A minibinder against Mycoplasma pneumoniae hydroperoxide reductase

The target was hydroperoxide reductase from Mycoplasma pneumoniae, modelled with this sequence: MDKKYDITAVLNEDSSMTAISDQFQITLDARPKHTAKGFGPLAALLSGLAACELATANLMAPAKMITINKLLMNVTGSRSTNPTDGYFGLREINLHWEIHSPNSETEIKEFIDFVSKRCPAHNTLQGVSQLKINVNVTLVH

The starting design was a 94-residue minibinder: SDNLRIARELYRLATDPDASRLLLEMQGFHPDGTPASPSSKESVLELFAPPFDELLRSGDPEVRREARKAMRAFERLFGVRFTPEVLERFRGMR

The predicted pose of the binder on its target:
Amino acid sequence: MDKKYDITAVLNEDSSMTAISDQFQITLDARPKHTAKGFGPLAALLSGLAACELATANLMAPAKMITINKLLMNVTGSRSTNPTDGYFGLREINLHWEIHSPNSETEIKEFIDFVSKRCPAHNTLQGVSQLKINVNVTLVH
Amino acid sequence: SDNLRIARELYRLATDPDASRLLLEMQGFHPDGTPASPSSKESVLELFAPPFDELLRSGDPEVRREARKAMRAFERLFGVRFTPEVLERFRGMR
């Protein structure tokens, strides 16, 4: 049986949006940065990807004998605002892992590769033929 | 030690209600512990036999003790057995 996800998003009077899932909510806002009251929609998409990556790594590190002392991620993404091929989506995502660990660089690179293969959000986006996802790792001892 | 920390974390993953629910989901199991596909149990053995084998071969008796506890908790959670034959079959595969 497939796991189901359900959210409701409401457009507010000030043009911000409230997205609701179960008892939780977040504020989203597509207006310019200086006016916005929350994450833009694509920033929220990238933050969901980052959270999925981090949660997968945190859960699975013991299975791969990885000790994580600190873990964070920077994510950047880009799209064409005037695409000649009609594709308005993201064309590049860069995942920049920073992982503090006593494990070796080789062990960490293999672990991050495993995480990429098991992260549902990563797998979903990897299926988009117009989108390239790059993964970079900084290991701190 | 890092091995002791890992053994204790494996135990927590199999016994904490929230962590174990997520673990079941990611390994293709229903929340009630039944497999969602015919290959789900074998996948658990393949993924988790190597770390348990390594921890059970530790020179530190406390690591071995904690690893045994974690391994038994995984067996209960997933309905599998990490027999000596299973541990040997996947040895060195992480």
């Amino acid at each position: 049986m497939d796991k189901k996800y359900d959210i409701t998003a409401v457009l507010n009077e000030d043009s911000s949006m409230t997205a609701i899932s179960d008892q939780f909510q977040i504020t989203l806002d597509a207006r310019p940065k200086h006016t916005a009251k929350g994450f833009g929609p694509l920033a929220a998409l990238l933050s969901g990807l980052a959270a999925c990556e981090l949660a997968t790594a945190n859960l699975m590190a013991p299975a791969k004998m990885i000790t994580i002392n600190k873990l964070l991620m920077n994510v950047t993404g880009s799209r064409s605002t005037n695409p000649t091929d009609g594709y308005f989506g993201l064309r590049e995502i860069n995942l920049h892992w920073e992982i503090h660990s006593p494990n070796s660089e080789t062990e960490i690179k293999e672990f991050i590769d495993f995480v990429s293969k098991r992260c549902p959000a990563h797998n979903t986006l990897q299926g988009v033929s117009q989108l390239k996802i790059n993964v970079n790792v900084t290991l701190v001892h | 030690s890092d091995n002791l920390r890992i053994a204790r974390e494996l135990y927590r993953l199999a016994t904490d209600p929230d962590a174990s629910r997520l673990l079941l989901e990611m390994q293709g199991f229903h929340p009630d512990g039944t497999p969602a596909s015919p290959s789900s149990k074998e996948s658990v053995l393949e993924l988790f036999a190597p770390p348990f084998d390594e921890l059970l071969r530790s020179g530190d008796p406390e690591v071995r003790r904690e690893a045994r506890k974690a391994m038994r908790a995984f067996e209960r959670l997933f309905g599998v057995r990490f027999t000596p034959e299973v541990l040997e079959r996947f040895r060195g595969m992480r």

The site centred on a helical stretch of the target carrying L59, M60, P62, A63 and K64, and on the loop that followed it through M65 and T67. The binder's first helix lay against P62 and that loop, its second reached L59 and K3, and its third covered M60, A63, M65 and F114. Each design was made from the best one so far, the incumbent, and compared with it. All structures and binding outcomes here were computed, not measured.

The first design made the substitution D2P at the start of helix 1, where the aspartate had rested against target T67. With proline in the binder, predicted affinity rose slightly, and this became the incumbent. The proline only grazed T67, and binder R5 also stopped packing there, so the contacts did not explain the gain. Proline often suits the first turn of a helix and may have steadied it.

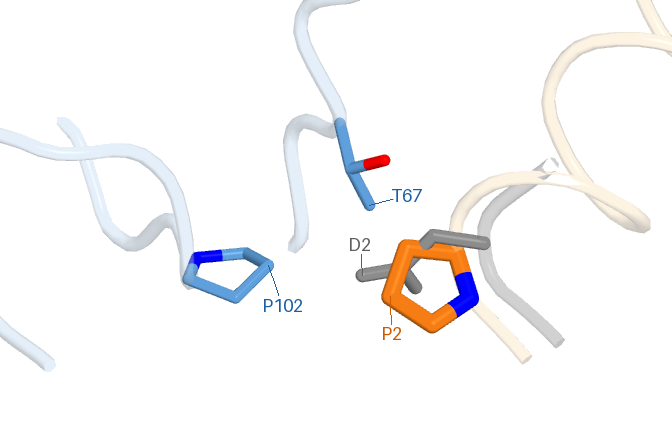
D2P beside target T67 and P102, with the old side chain in gray, the new one in orange and target residues in blue. Only one of the repeated predictions is pictured each time, with dashes for its possible hydrogen bonds; the text follows the consensus of the predictions, so the two can differ.

Next came L47I in helix 3, where the leucine lay against target M60, A63 and F114. In this variant the modelled interaction was preserved, and the incumbent stayed. The isoleucine merely brushed target M60, A63 and R118, while binder M26 picked up contact with M60, perhaps compensating for the looser fit.

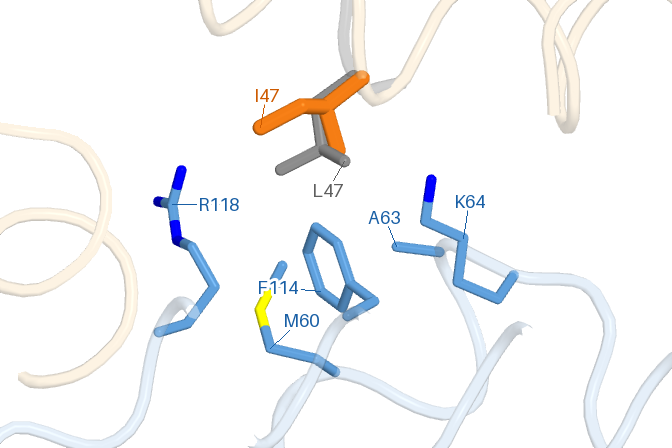
L47I with target M60, A63, K64, F114 and R118.

The third design paired L13E in helix 1 with A36M in a loop. The leucine had touched target P62, and the alanine had just reached target M1. The predicted outlook for binding was negative, and neither substitution was kept. The glutamate lay against target L59 and P62, and the methionine still only skimmed M1. A carboxylate beside nonpolar side chains probably paid a desolvation cost, though the two effects could not be separated.

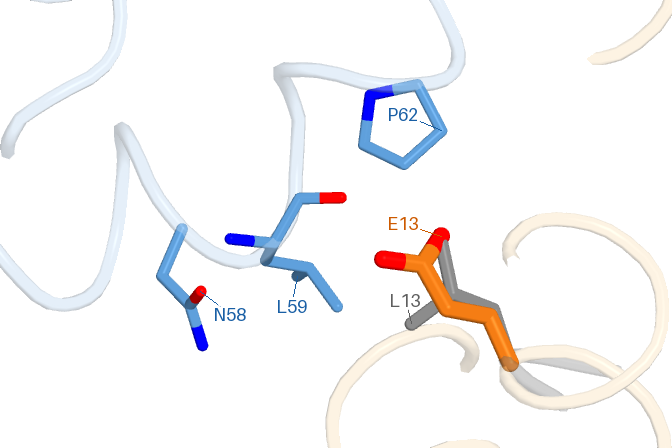
L13E with target N58, L59 and P62.

H30N replaced a loop histidine that made glancing contact with target M1. Within the binder, this change left predicted affinity about where it was, and it was not carried forward. The asparagine met M1 just as lightly, suggesting that this edge of the interface depended little on the histidine ring.

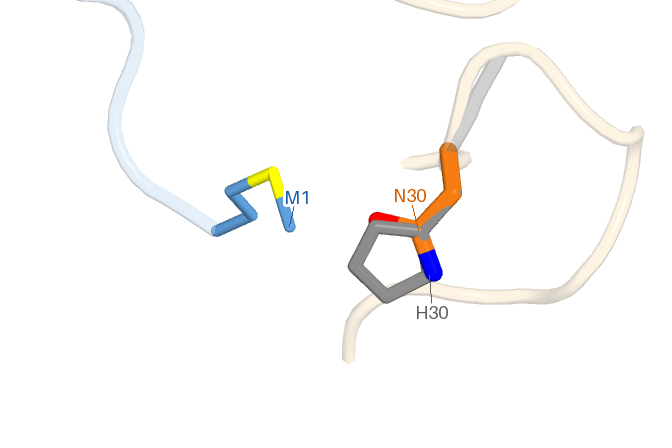
H30N beside target M1.

P51W changed a helix 3 proline that sat against target A63 and M65. In terms of predicted binding, it was a large step backward from the incumbent, and proline stayed. The variant could not be placed on the target with confidence, so there were no new contacts to read. Most likely an indole could not fit where the compact proline had let the two proteins approach closely.

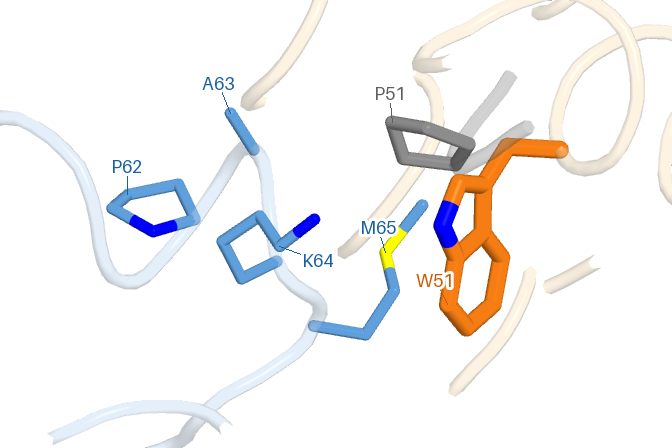
P51W with target P62, A63, K64 and M65.

A turn further along, E54F replaced a glutamate that leaned on target M65. This variant was expected to bind less avidly than the incumbent and was dropped. The phenylalanine also met M65, but binder R94 lost its packing there and traded its side-chain hydrogen bond to the target K64 backbone for one from its own main chain. Binder L47 left target M60, while binder L23 gained target L59. The ring may have crowded its neighbours around M65, however well aromatics usually pair with methionine.

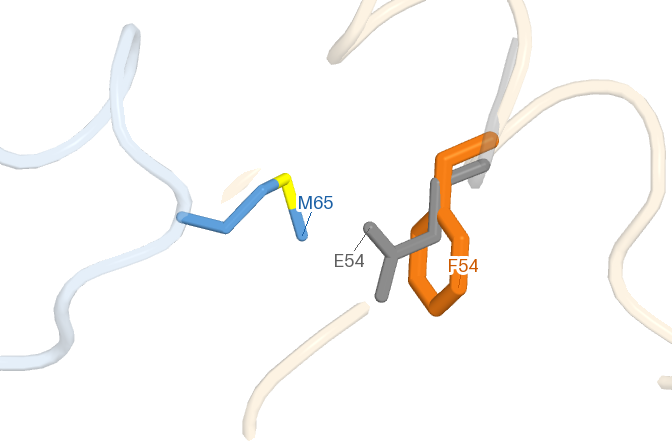
E54F beside target M65.

The seventh design combined S43E and F48Y in helix 3. The serine had no persistent contact with the target, and the phenylalanine rested on target A63. When both went into the binder, predicted affinity rose, and the pair joined D2P in the incumbent. The tyrosine kept the A63 contact, the glutamate found no steady partner, and binder L47 lost target M60, so the contacts offered no clear explanation. Glutamate favours helices more than serine does, and a hydroxyl might suit a partly exposed ring, but neither substitution was tested alone.

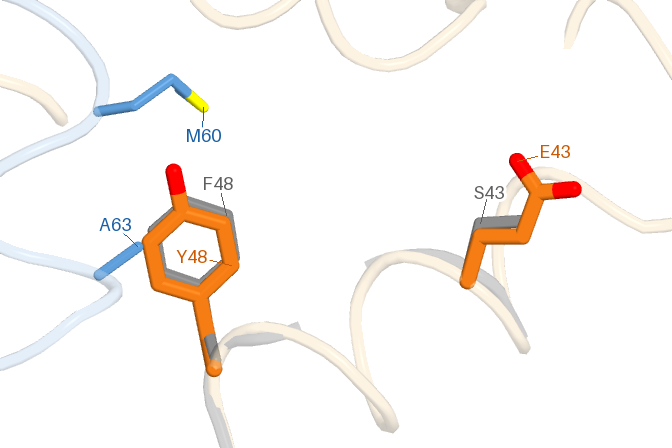
F48Y and S43E with target M60 and A63.

R94I altered the binder's C-terminal residue, whose arginine hydrogen-bonded to the backbone of target K64, lay along M65 and formed a salt bridge with E107. In this variant the computed interaction was maintained, and the incumbent kept its arginine. The isoleucine packed against K64 and M65 without those polar links, and binder R5 lost a hydrogen bond to the backbone of target I68. Nonpolar packing apparently could stand in for a salt bridge that may have been worth little in competition with water.

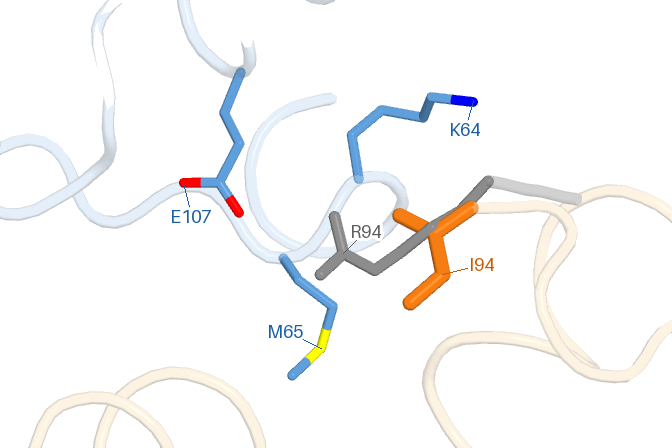
R94I with target K64, M65 and E107.

Back in helix 1, I6Y replaced an isoleucine nestled against target P62 and M65. The modelled binding outlook was unfavourable, and isoleucine was retained. The tyrosine packed against target M65 and I66 and hydrogen-bonded to T67 and the M65 backbone, but gave up P62. Binder R5 exchanged its bonds to target I68 and N69 for one to T67, and contacts shifted as far off as binder Q27 and L47. The larger ring probably disturbed the seating of the helix by more than its new hydrogen bonds could repay.

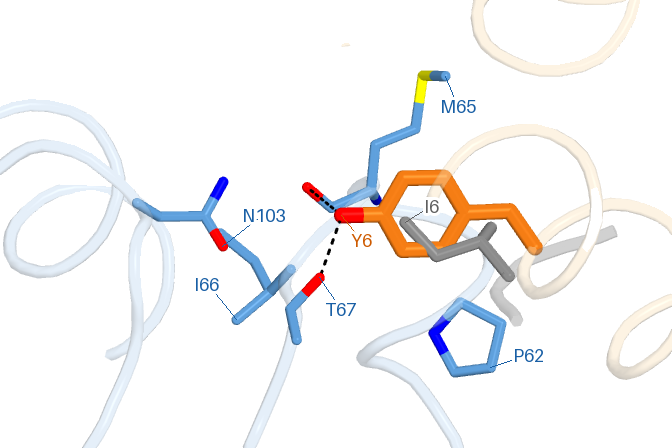
I6Y with target P62, M65, I66, T67 and N103.

E25W changed a helix 2 glutamate that lay against target K3 and formed a salt bridge with it. Within the binder, this substitution probably decreased predicted affinity, though the result was uncertain, and it was not adopted. The tryptophan touched target K3 and P120, and the bond from binder R5 to the target I68 backbone was lost. The added surface may not have made up for the missing charge pair.

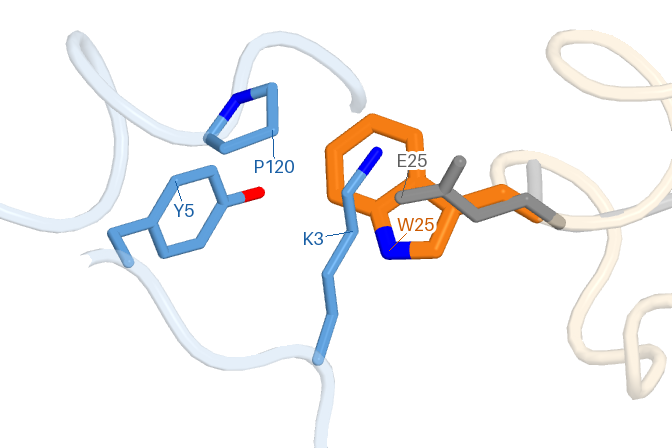
E25W with target K3, Y5 and P120.

E9R reversed the charge of a helix 1 residue resting on target P62. For predicted binding this was a step back from the incumbent, which stood. The arginine kept P62 and added a hydrogen bond to the backbone of target N58, while binder L47 regained target M60 and binder R5 lost its bond to target I68. That bond had also vanished at no apparent cost with R94I, so it was a weak explanation. Repulsion between binder R9 and R5, a turn apart, was another possibility.

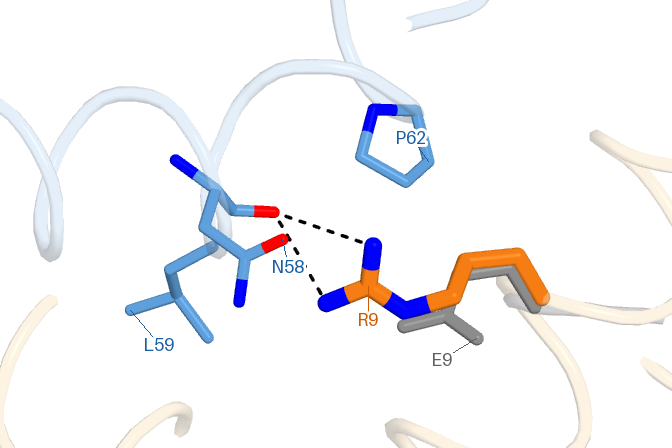
E9R with target N58, L59 and P62.

The twelfth design carried two loop substitutions, F29L and R94V. The phenylalanine had grazed target M1, and the arginine had engaged target K64, M65 and E107. The variant was predicted to bind less tightly than the incumbent and was set aside. Neither new side chain held a lasting contact with the target, although binder P31 reached M1 and binder L47 reached M60. Valine may have been too short to supply the packing that arginine and isoleucine both offered, but F29L could also have been responsible.

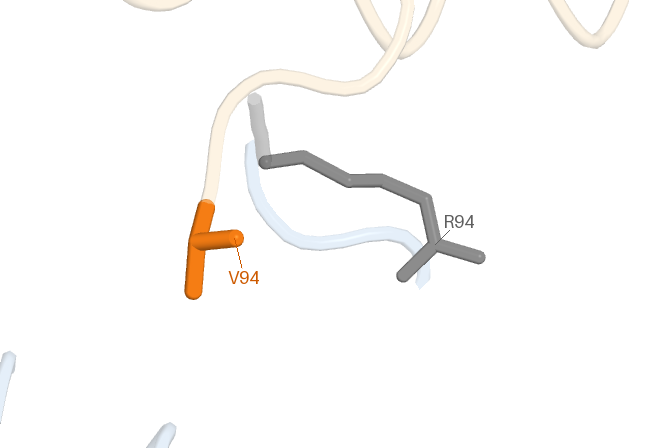
R94V, with the old binder laid onto the new pose and no target residue close enough to be drawn.

M26N replaced a helix 2 methionine lying across target L59 and M60. With asparagine in the binder, computed affinity rose, and this design became the incumbent. N26 kept the L59 contact, let go of M60 and hydrogen-bonded to target R118 through both its side chain and its backbone. A short amide seemed to suit this border between a nonpolar patch and a guanidinium group, adding hydrogen bonds without rearranging the other contacts.

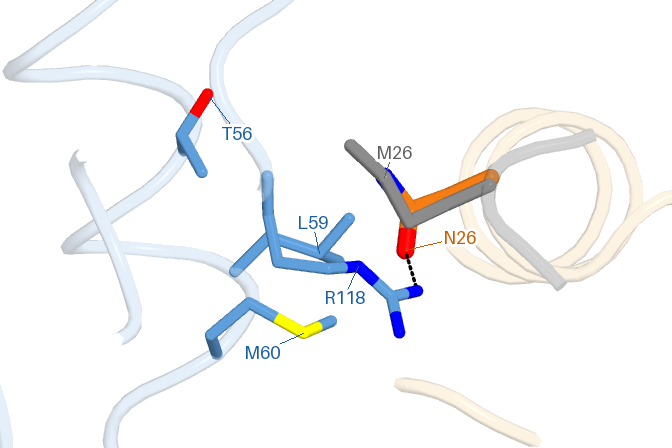
M26N with target T56, L59, M60 and R118.

I6L in helix 1 then came together with L22W in helix 2. The isoleucine had contacted target P62 and M65, and the leucine target L59. In this variant the predicted interaction was greatly weakened, and both substitutions were discarded. Binder L6 held M65 but lost P62, W22 stayed on L59, and N26 lost its side-chain bond to target R118, despite new contacts from binder L13, L23 and A36. The loss of P62 echoed I6Y, but the bulky tryptophan might equally have shifted helix 2, so the blame could not be assigned.

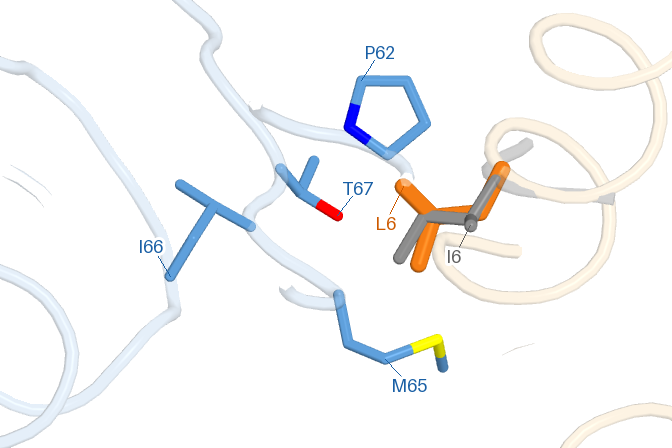
I6L with target P62, M65, I66 and T67.

R5Q changed the helix 1 arginine that hydrogen-bonded to target N69. The outlook for predicted binding was neutral, and the incumbent remained. The glutamine only brushed target T67 and N69. Binder P2, L13 and L23 gained packing, while L22 and L47 lost some and N26 lost its backbone bond to target R118. These shifts may have balanced out, and the N69 bond appeared dispensable.

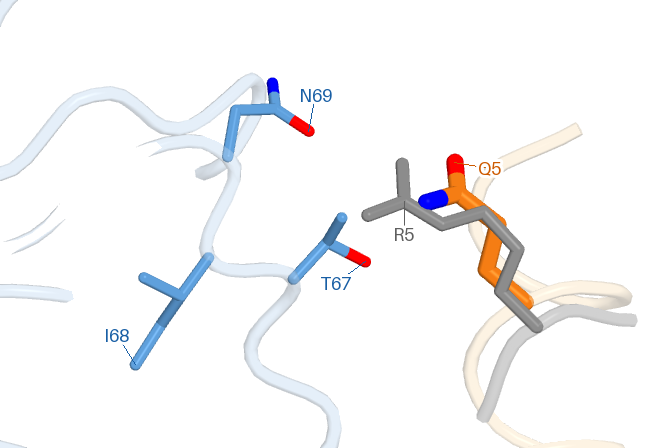
R5Q with target T67, I68 and N69.

The best design overall carried D2P, M26N, S43E and F48Y, had a confidently modelled interface, and was predicted to bind far better than the start: SPNLRIARELYRLATDPDASRLLLENQGFHPDGTPASPSSKEEVLELYAPPFDELLRSGDPEVRREARKAMRAFERLFGVRFTPEVLERFRGMR

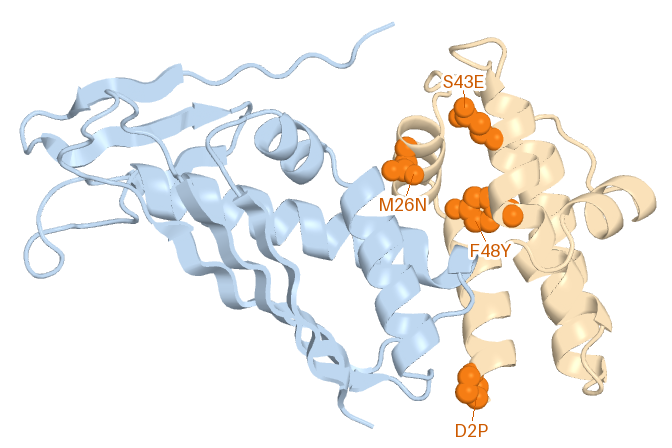
The whole final complex, with the target in pale blue, the binder in pale orange and the side chains that differ from the start as orange spheres.

Taken together, the predictions favoured a close, largely nonpolar fit over target L59, P62, A63 and M65. On the binder, that meant isoleucine at 6 spanning P62 and M65, leucines at 10, 22 and 55, an aliphatic residue at 47, an aromatic ring at 48 and a compact proline at 51. Around that core they favoured asparagine at 26 to hydrogen-bond with target R118, probably glutamate at 25 opposite target K3, and the original glutamates at 9 and 54. Position 94 did equally well with arginine or isoleucine, both of which reached target K64 and M65, and positions 5 and 30 tolerated neutral amides. Proline at 2 helped slightly, while E43 and Y48 were supported only as a pair.

The clearest thing to avoid was new aromatic bulk: every design that introduced it, at binder position 6, 22, 51, 54 or, less certainly, 25, was predicted to bind worse, although the substitution at 22 was never tried alone. Arginine at 9 was also disfavoured, as was the design with a carboxylate at 13. The predictions favoured keeping the central packing snug and matching the target's charged rim with polar partners that left that packing in place.